# Side-chain swaps in an antibody Fv against a barstar domain-containing protein

Target, a barstar (barnase inhibitor) domain-containing protein: MASKQKLHLDGSEFSTLEGFYDHVSLRIIPGAEWGRNLDAFNDILRGGFGTPEEGFILCWDNHEISKRNLGYVETARQLRKRLERCHPSNTASVENYLAEALKNEGPTVFDWLVEIIQRHCPGGNEEADGIELILR

Starting Fv: VH: QVQLVQSGAEVKKPGSSVKVSCKASGGFFSLYAIHWVRQAPGQGLEYLGYIVSLRGFTNYNEKFKGRVTITADKSTSTAYMELSSLRSEDTAVYYCARDDLFDSERDFSYWGQGTMVTVSS VL: DVVMTQSPLSLPVTLGQPASISCRSSQSLLSPAGENYLYWFQQRPGQSPRRLIYKASNRDSGVPDRFSGSGSGTDFTLKISRVEAEDVGVYYCMQTSTKLITFGQGTKLEIK

Predicted structure:
């Protein structure tokens, strides 16, 4: 009768994607080094950075704050940073997503992170990783 | 890890169409671009175009304008490349490859196994 | 279109000896941020392309350190310090500096 470990994110303690990465370093994988990008965050959910390989419960406390803080303003900020560094064959794609974010349309950074987590939850393509997401 | 698995080999007649699938497992599909590249027997690599799966934004090599259509299905994490009005010079192995819009250090680091399409009369 | 020109197109090498492949682009691949939009791929017989080098000089994880990339702007080089039997295949450079991605013609490396 094993219960999964609970690990907590607190949406009141970060307001940017970079802040989210800092928060993951502090609360989810303390003492581990990682790539600090979306693929690396996805790998954390598979275990192996000091997290349980059989999965864990991810409690996102104050998630409504995260939904606002990682909303369209932060999404536009992230996309502008990408435009400065993307290779030219991607420019039209990034400009399209930026234009949507500036109109408060399309997915937000919060939506990106939830989509990543949900792939490892029941119903997701990698559900065997045993992640449960609780939004509070 | 991220894995791209393509559909099986096809034999087609001139004038018909072929649709090749590329299923992504692992990773974050919605903001990646899936690129399509082909290689005729004994020849080099030739770029066809890409799709970003989130909103279906596409970009095509003008050489194939009007004949190539690239689509994606987010619910299955699958991209498709359809080439119409097939000719014998379209005989090639067709590859998909992943491009990360948010981490350019992984651009084109994942490739499908390839799909042989043979066009013969 | 950015034309990518590789030389040589055929490269027979004795095992254990170095190999060098040149790639020249018809226009500069250098970004405003100082990065080169140039990639190197290895394609072993019967396999998909495998990325070796990204942004001209960065070796992928899992690629042996005998592979190295150098160059900037329009002239780029892939070097193999000591060729091994497993290095047989075709090597391609690729650029992403424009909307249309283009490849070099390929360099076939063979053991003589």
């Amino acid at each position: 009768m094993a219960s999964k470990q609970k690990l907590h994110l607190d949406g009141s303690e970060f307001s940017t994607l970079e802040g989210f990465y800092d928060h993951v370093s502090l609360r989810i994988i303390p003492g581990a080094e990682w790539g600090r990008n979306l693929d690396a965050f996805n790998d954390i959910l598979r275990g192996g950075f000091g997290t349980p390989e059989e999965g864990f419960i991810l409690c996102w406390d104050n998630h409504e704050i995260s939904k606002r803080n990682l909303g369209y303003v932060e999404t536009a900020r992230q996309l502008r940073k990408r435009l400065e560094r993307c290779h030219p064959s991607n420019t039209a794609s990034v400009e399209n997503y930026l234009a949507e974010a500036l109109k408060n349309e399309g997915p937000t950074v919060f939506d990106w992170l939830v989509e990543i987590i949900q792939r490892h939850c029941p119903g997701g393509n990698e559900e065997a990783d045993g992640i449960e997401l609780i939004l509070r | 890890q991220v894995q791209l698995v393509q559909s099986g080999a096809e034999v087609k007649k001139p004038g018909s169409s072929v649709k090749v699938s590329c299923k992504a497992s692992g990773g974050f599909f919605s903001l990646y671009a899936i690129h399509w590249v082909r290689q005729a027997p004994g020849q080099g690599l030739e770029y066809l175009g890409y799709i970003v799966s989130l909103r279906g934004f596409t970009n095509y090599n003008e050489k194939f304008k009007g004949r190539v259509t690239i689509t994606a299905d987010k619910s299955t994490s699958t991209a498709y490349m359809e080439l119409s009005s097939l000719r014998s010079e379209d005989t090639a192995v067709y590859y998909c490859a992943r491009d990360d819009l948010f981490d350019s250090e992984r651009d084109f680091s994942y490739w499908g196994q390839g799909t042989m399409v043979t066009v013969s009369s | 279109d950015v034309v990518m020109t590789q030389s040589p197109l055929s490269l027979p090498v004795t095992l254990g000896q170095p190999a060098s492949i040149s790639c020249r682009s018809s226009q500069s691949l250098l970004s405003p941020a100082g990065e080169n939009y140039l990639y190197w791929f290895q394609q072993r017989p019967g396999q998909s392309p495998r990325r070796l080098i990204y942004k001209a000089s960065n070796r992928d994880s899992g690629v042996p350190d005998r592979f190295s990339g150098s160059g900037s702007g329009t002239d780029f080089t892939l070097k193999i310090s000591r060729v091994e039997a497993e290095d047989v295949g075709v090597y391609y450079c690729m650029q992403t500096s424009t909307k249309l991605i283009t490849f070099g013609q390929g360099t076939k490396l063979e053991i003589k």

Binder residues carry the prefix H: (heavy chain) or L: (light chain), and target residues carry none. Numbering is sequential along each chain. All structures and binding outcomes here are computed predictions, not measurements.

The site is largely helical. In the starting model, CDR-H1 meets Asp39, Trp112 and Glu115, CDR-H2 surrounds Tyr97, and CDR-H3 reaches Asp39, Arg82 and Asn90. The light chain covers the stretch from Cys86 to Ser89. Each step modifies the current lead, initially the starting Fv, and is compared with it.

## Step 1: H:L31V

The predicted binding call for H:L31V is no change. Like leucine, the shorter valine rests against Trp112. Nearby CDR-H1 contacts rearrange: the H:Gly26 backbone gains hydrogen bonds to Asn42 and Arg46, while H:Phe28 leaves Trp112 and Glu115. These shifts may offset one another, and the swap is not kept.

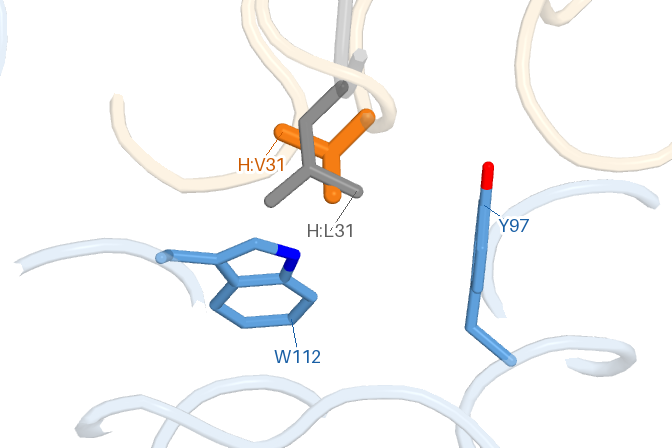
H:L31V beside Tyr97 and Trp112, with the old side chain gray, the new one orange and target residues blue. Only one of the repeated predictions is pictured each time, with dashes for its possible hydrogen bonds; some don't hold up in repeat predictions, and the text doesn't count them.

## Step 2: H:S104D/H:D107P/L:S97A

Variant H:S104D/H:D107P/L:S97A is predicted to be affinity-enhancing. In CDR-H3, H:Ser104 only grazes Arg82, whereas aspartate forms a salt bridge with it. H:Pro107 and L:Ala97 remain, like their predecessors, at the margins of His87 and Pro88, respectively. In CDR-L3, L:Thr96 and L:Thr98 gain main-chain hydrogen bonds to Ser89, although H:Tyr50 loses its bond there. The new charge pair is a plausible contributor, but no swap is tested alone. All three enter the current lead.

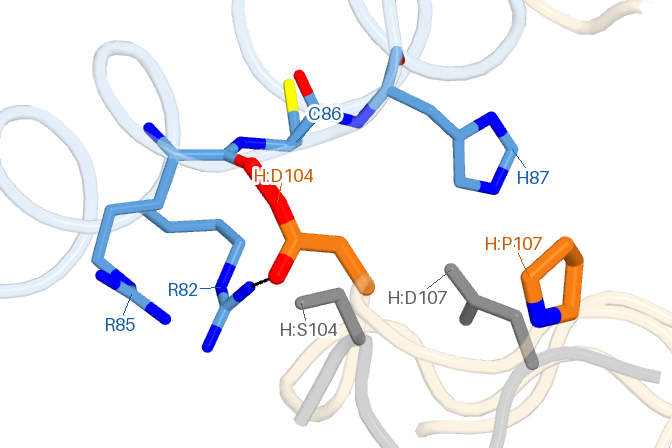
H:S104D and H:D107P with Arg82, Arg85, Cys86 and His87.

## Step 3: H:F57S

The H:F57S variant's engagement with the target is expected to fade. The CDR-H2 phenylalanine lies across Ala92, Ser93 and Asn96, while serine merely brushes Asn96. A small polar group probably cannot replace the ring's coverage of this helix. H:Phe57 stays.

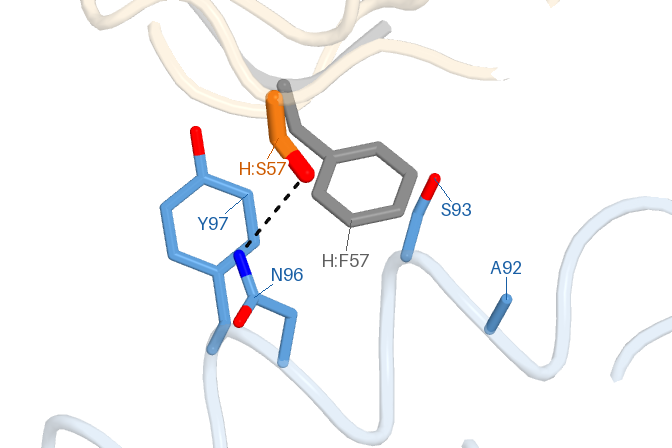
H:F57S with Ala92, Ser93, Asn96 and Tyr97.

## Step 4: L:T98W

With L:T98W, the binder's modelled hold on the target loosens. The main-chain hydrogen bond from L:Thr98 to Ser89 disappears, and tryptophan makes only glancing contact with Pro88 and Ser89. The side chain may matter through the loop shape it supports. Threonine is retained.

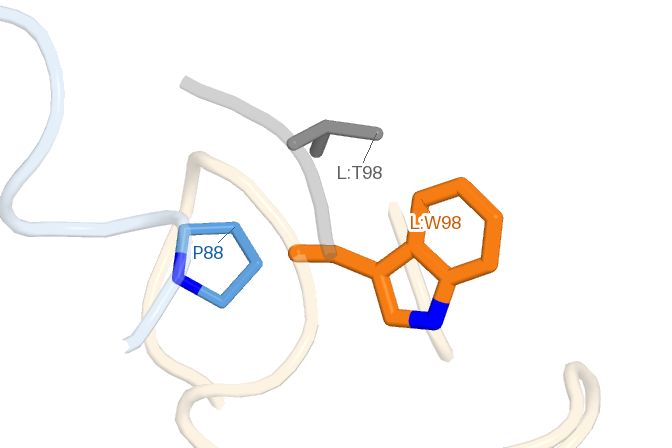
L:T98W near Pro88.

## Step 5: H:Y32N/L:T96L/L:A97M

Carrying H:Y32N/L:T96L/L:A97M, the computed complex appears less stable than that of the current lead. In CDR-H1, H:Tyr32 hydrogen-bonds to Asp39, but the shorter asparagine finds no lasting partner. L:Leu96 still touches His87 and L:Met97 settles against Pro88, yet the main-chain bonds from positions L:96 and L:98 to Ser89 are lost. Added nonpolar contact seems not to repay the missing hydrogen bonds, though the swaps' effects cannot be separated. None is kept.

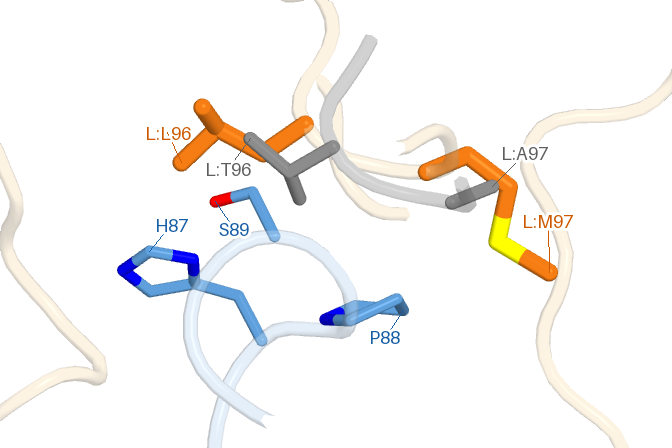
L:T96L and L:A97M with His87, Pro88 and Ser89.

## Step 6: L:K99A

L:K99A leaves the predicted hold on the target tighter. Lysine and alanine both sit at the fringe of Pro88 and Ser89, so the contacts do not explain the gain. This CDR-L3 swap joins the current lead.

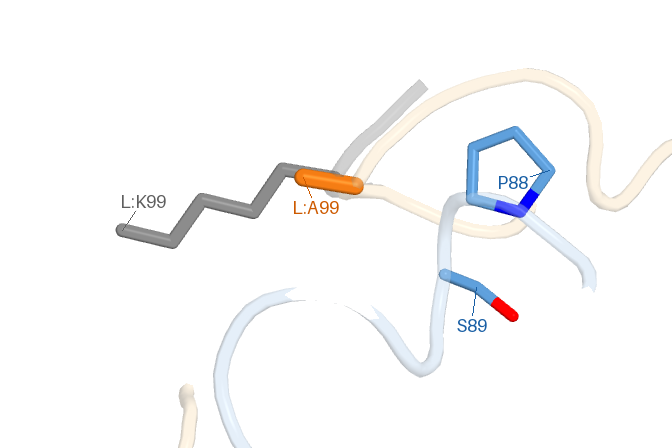
L:K99A near Pro88 and Ser89.

## Step 7: L:T96I

The computed binding call for L:T96I is a loss. Isoleucine preserves the contact with His87 but gives up the main-chain bond to Ser89. It is β-branched like threonine, so branching alone appears insufficient here. The current lead is unchanged.

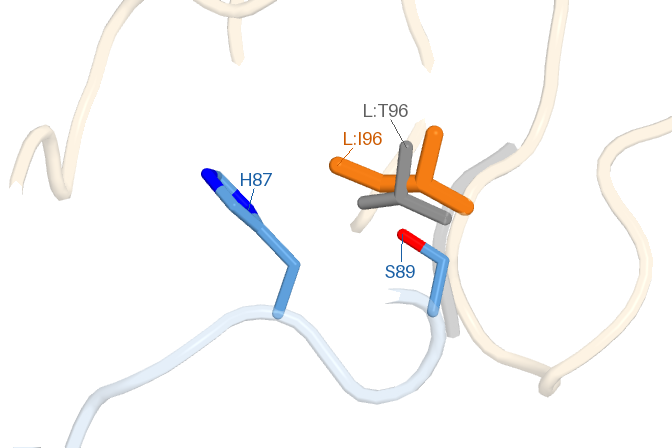
L:T96I with His87 and Ser89.

## Step 8: H:L31I

Variant H:L31I is predicted to be affinity-lowering. In the current lead, H:Leu31 touches both Tyr97 and Trp112, while isoleucine reaches only Trp112. The framework salt bridge from H:Lys74 to Glu115 also goes. Either loss could contribute, and the swap is set aside.

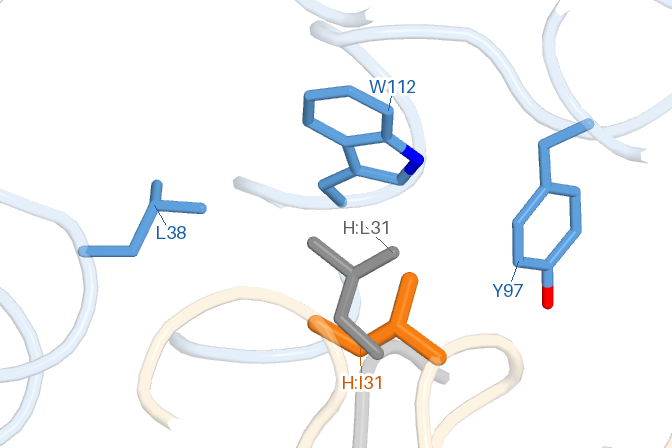
H:L31I with Leu38, Tyr97 and Trp112.

## Step 9: H:D100N

The H:D100N variant's engagement is expected to intensify. H:Asp100 in CDR-H3 places a negative charge close to Asp39. Asparagine, similar in size but neutral, hydrogen-bonds to that carboxylate, probably turning repulsion into attraction. H:Asp104 also gains a bond to Asn90, while framework links to Glu115 and Asn125 lapse. The swap is carried forward.

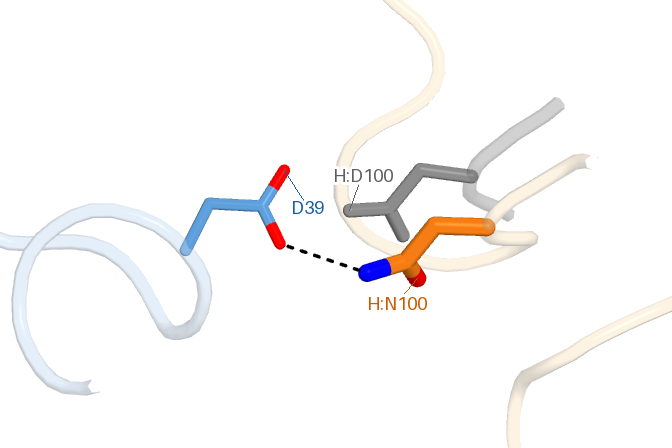
H:D100N beside Asp39.

## Step 10: H:L31I

With H:L31I, now made alongside H:Asn100, the modelled hold tightens. Isoleucine trades leucine's contacts with Tyr97 and Trp112 for Leu38. H:Phe28 moves against Leu38 and Trp112, and its backbone bonds to Asp39.

The only sequence difference from step 8 is H:D100N, so the value of this swap depends on its background. Removing the charge near Asp39 may let CDR-H1 settle differently. H:Ile31 enters the current lead.

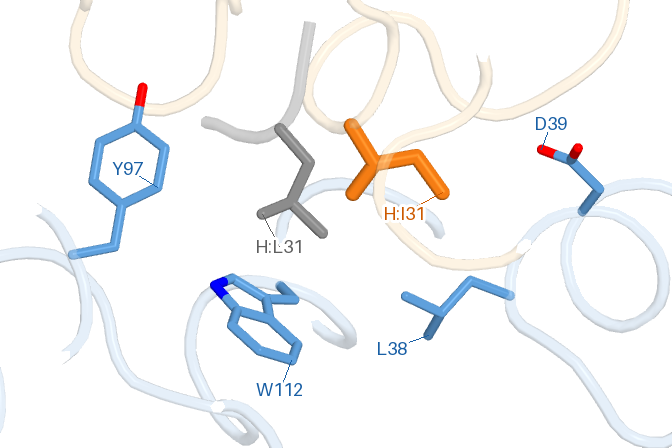
H:L31I with Leu38, Asp39, Tyr97 and Trp112.

## Step 11: L:T98I

Carrying L:T98I, the computed complex appears far less stable than that of the current lead. Isoleucine has no persistent target contact, and the main-chain bond to Ser89 vanishes, as it does with tryptophan. Bonds from H:Tyr50 to Ser89 and from H:Asp104 to His87 go too, suggesting that a larger nonpolar residue unsettles the fit along this stretch. The swap is dropped.

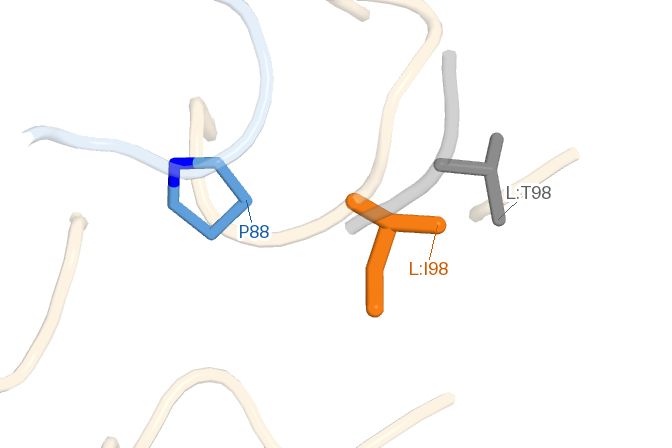
L:T98I near Pro88.

## Step 12: H:Y32R

H:Y32R leaves the predicted hold much looser. Tyrosine both leans on Asp39 and hydrogen-bonds to it. Arginine could in principle pair with that acid, but is modelled near Arg82, where repulsion is likely. The H:Ile31 contact with Leu38 and the H:Phe28 contacts with Asp39 and Trp112 also disappear. H:Tyr32 stays.

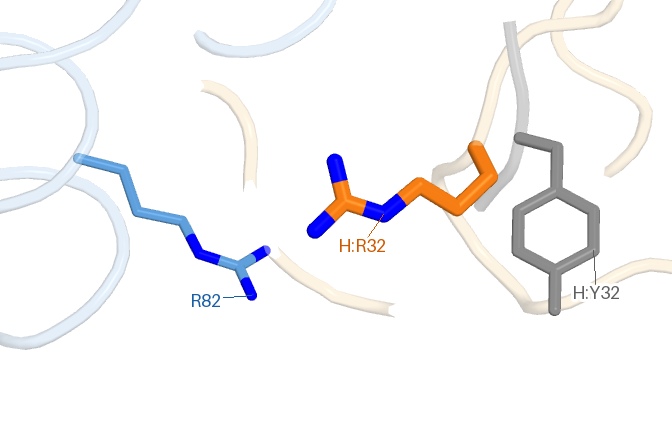
H:Y32R near Arg82, with the old binder superimposed on the new pose.

## Step 13: L:Y37W

The predicted binding call for L:Y37W is a large loss. The CDR-L1 tyrosine rests on His87 and Pro88, and tryptophan keeps both while adding Cys86. Across the interface, however, H:Phe28 loses Asp39 and Trp112, and H:Tyr32 no longer lies against Asp39. The larger ring may shift the whole Fv at the expense of CDR-H1. It is not adopted.

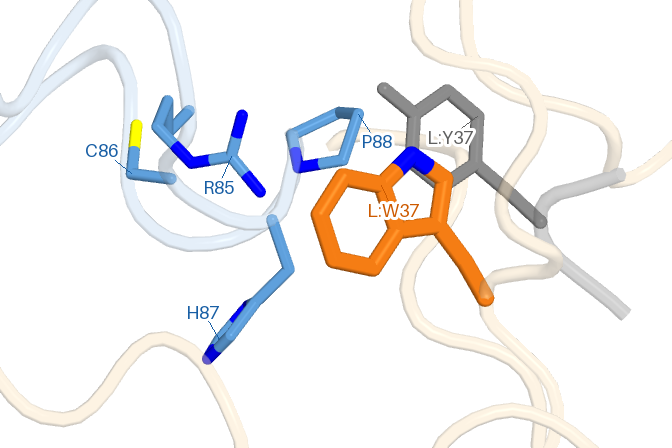
L:Y37W with Arg85, Cys86, His87 and Pro88.

## Step 14: L:T96V

Variant L:T96V is predicted to be strongly affinity-lowering. Valine replaces threonine's hydroxyl with a methyl and keeps both the His87 contact and the Ser89 bond, so local contacts do not explain the result. Farther away, H:Phe28 loses Leu38, Asp39 and Trp112. Every variant with a nonpolar residue at L:96 fares worse, which suggests a role for the hydroxyl. Threonine is kept.

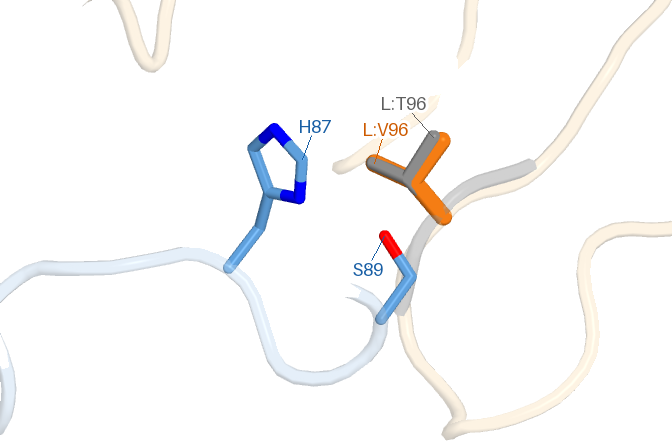
L:T96V with His87 and Ser89, with the old binder superimposed on the new pose.

## Final design: H:L31I/H:D100N/H:S104D/H:D107P/L:S97A/L:K99A

The best design is the lead from step 10. It is predicted to bind far better than the starting Fv, and its interface is modelled with confidence.

Final Fv: VH: QVQLVQSGAEVKKPGSSVKVSCKASGGFFSIYAIHWVRQAPGQGLEYLGYIVSLRGFTNYNEKFKGRVTITADKSTSTAYMELSSLRSEDTAVYYCARDNLFDDERPFSYWGQGTMVTVSS VL: DVVMTQSPLSLPVTLGQPASISCRSSQSLLSPAGENYLYWFQQRPGQSPRRLIYKASNRDSGVPDRFSGSGSGTDFTLKISRVEAEDVGVYYCMQTATALITFGQGTKLEIK

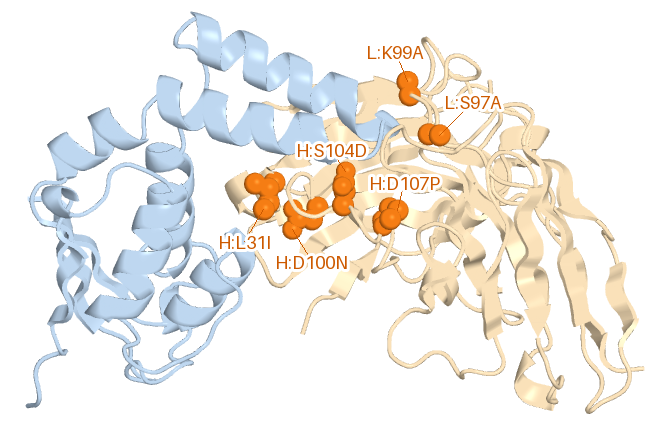
The final complex, with the target pale blue, the binder pale orange and side chains that differ from the start as orange spheres.

## What the predictions favor

Around Asp39, the predictions favor neutral hydrogen-bond donors, H:Tyr32 and H:Asn100. Arg82 appears suited by an acid at H:104, although that swap is only tested in combination. Nonpolar and aromatic side chains cover the helices: H:Phe57 along Ala92 to Tyr97, H:Phe28 and H:Phe102 at Trp112, and H:Leu101 at Tyr97. Of these, only H:Phe57 is probed directly. Isoleucine at H:31 is favored only once H:Asn100 is present.

Along His87 to Ser89, the models prefer tyrosine at L:37, alanine over lysine at L:99, and threonines at L:96 and L:98 whose backbones bond to Ser89. They disfavor nonpolar replacements for those threonines, tryptophan at L:37, serine at H:57, an acid at H:100 and arginine at H:32.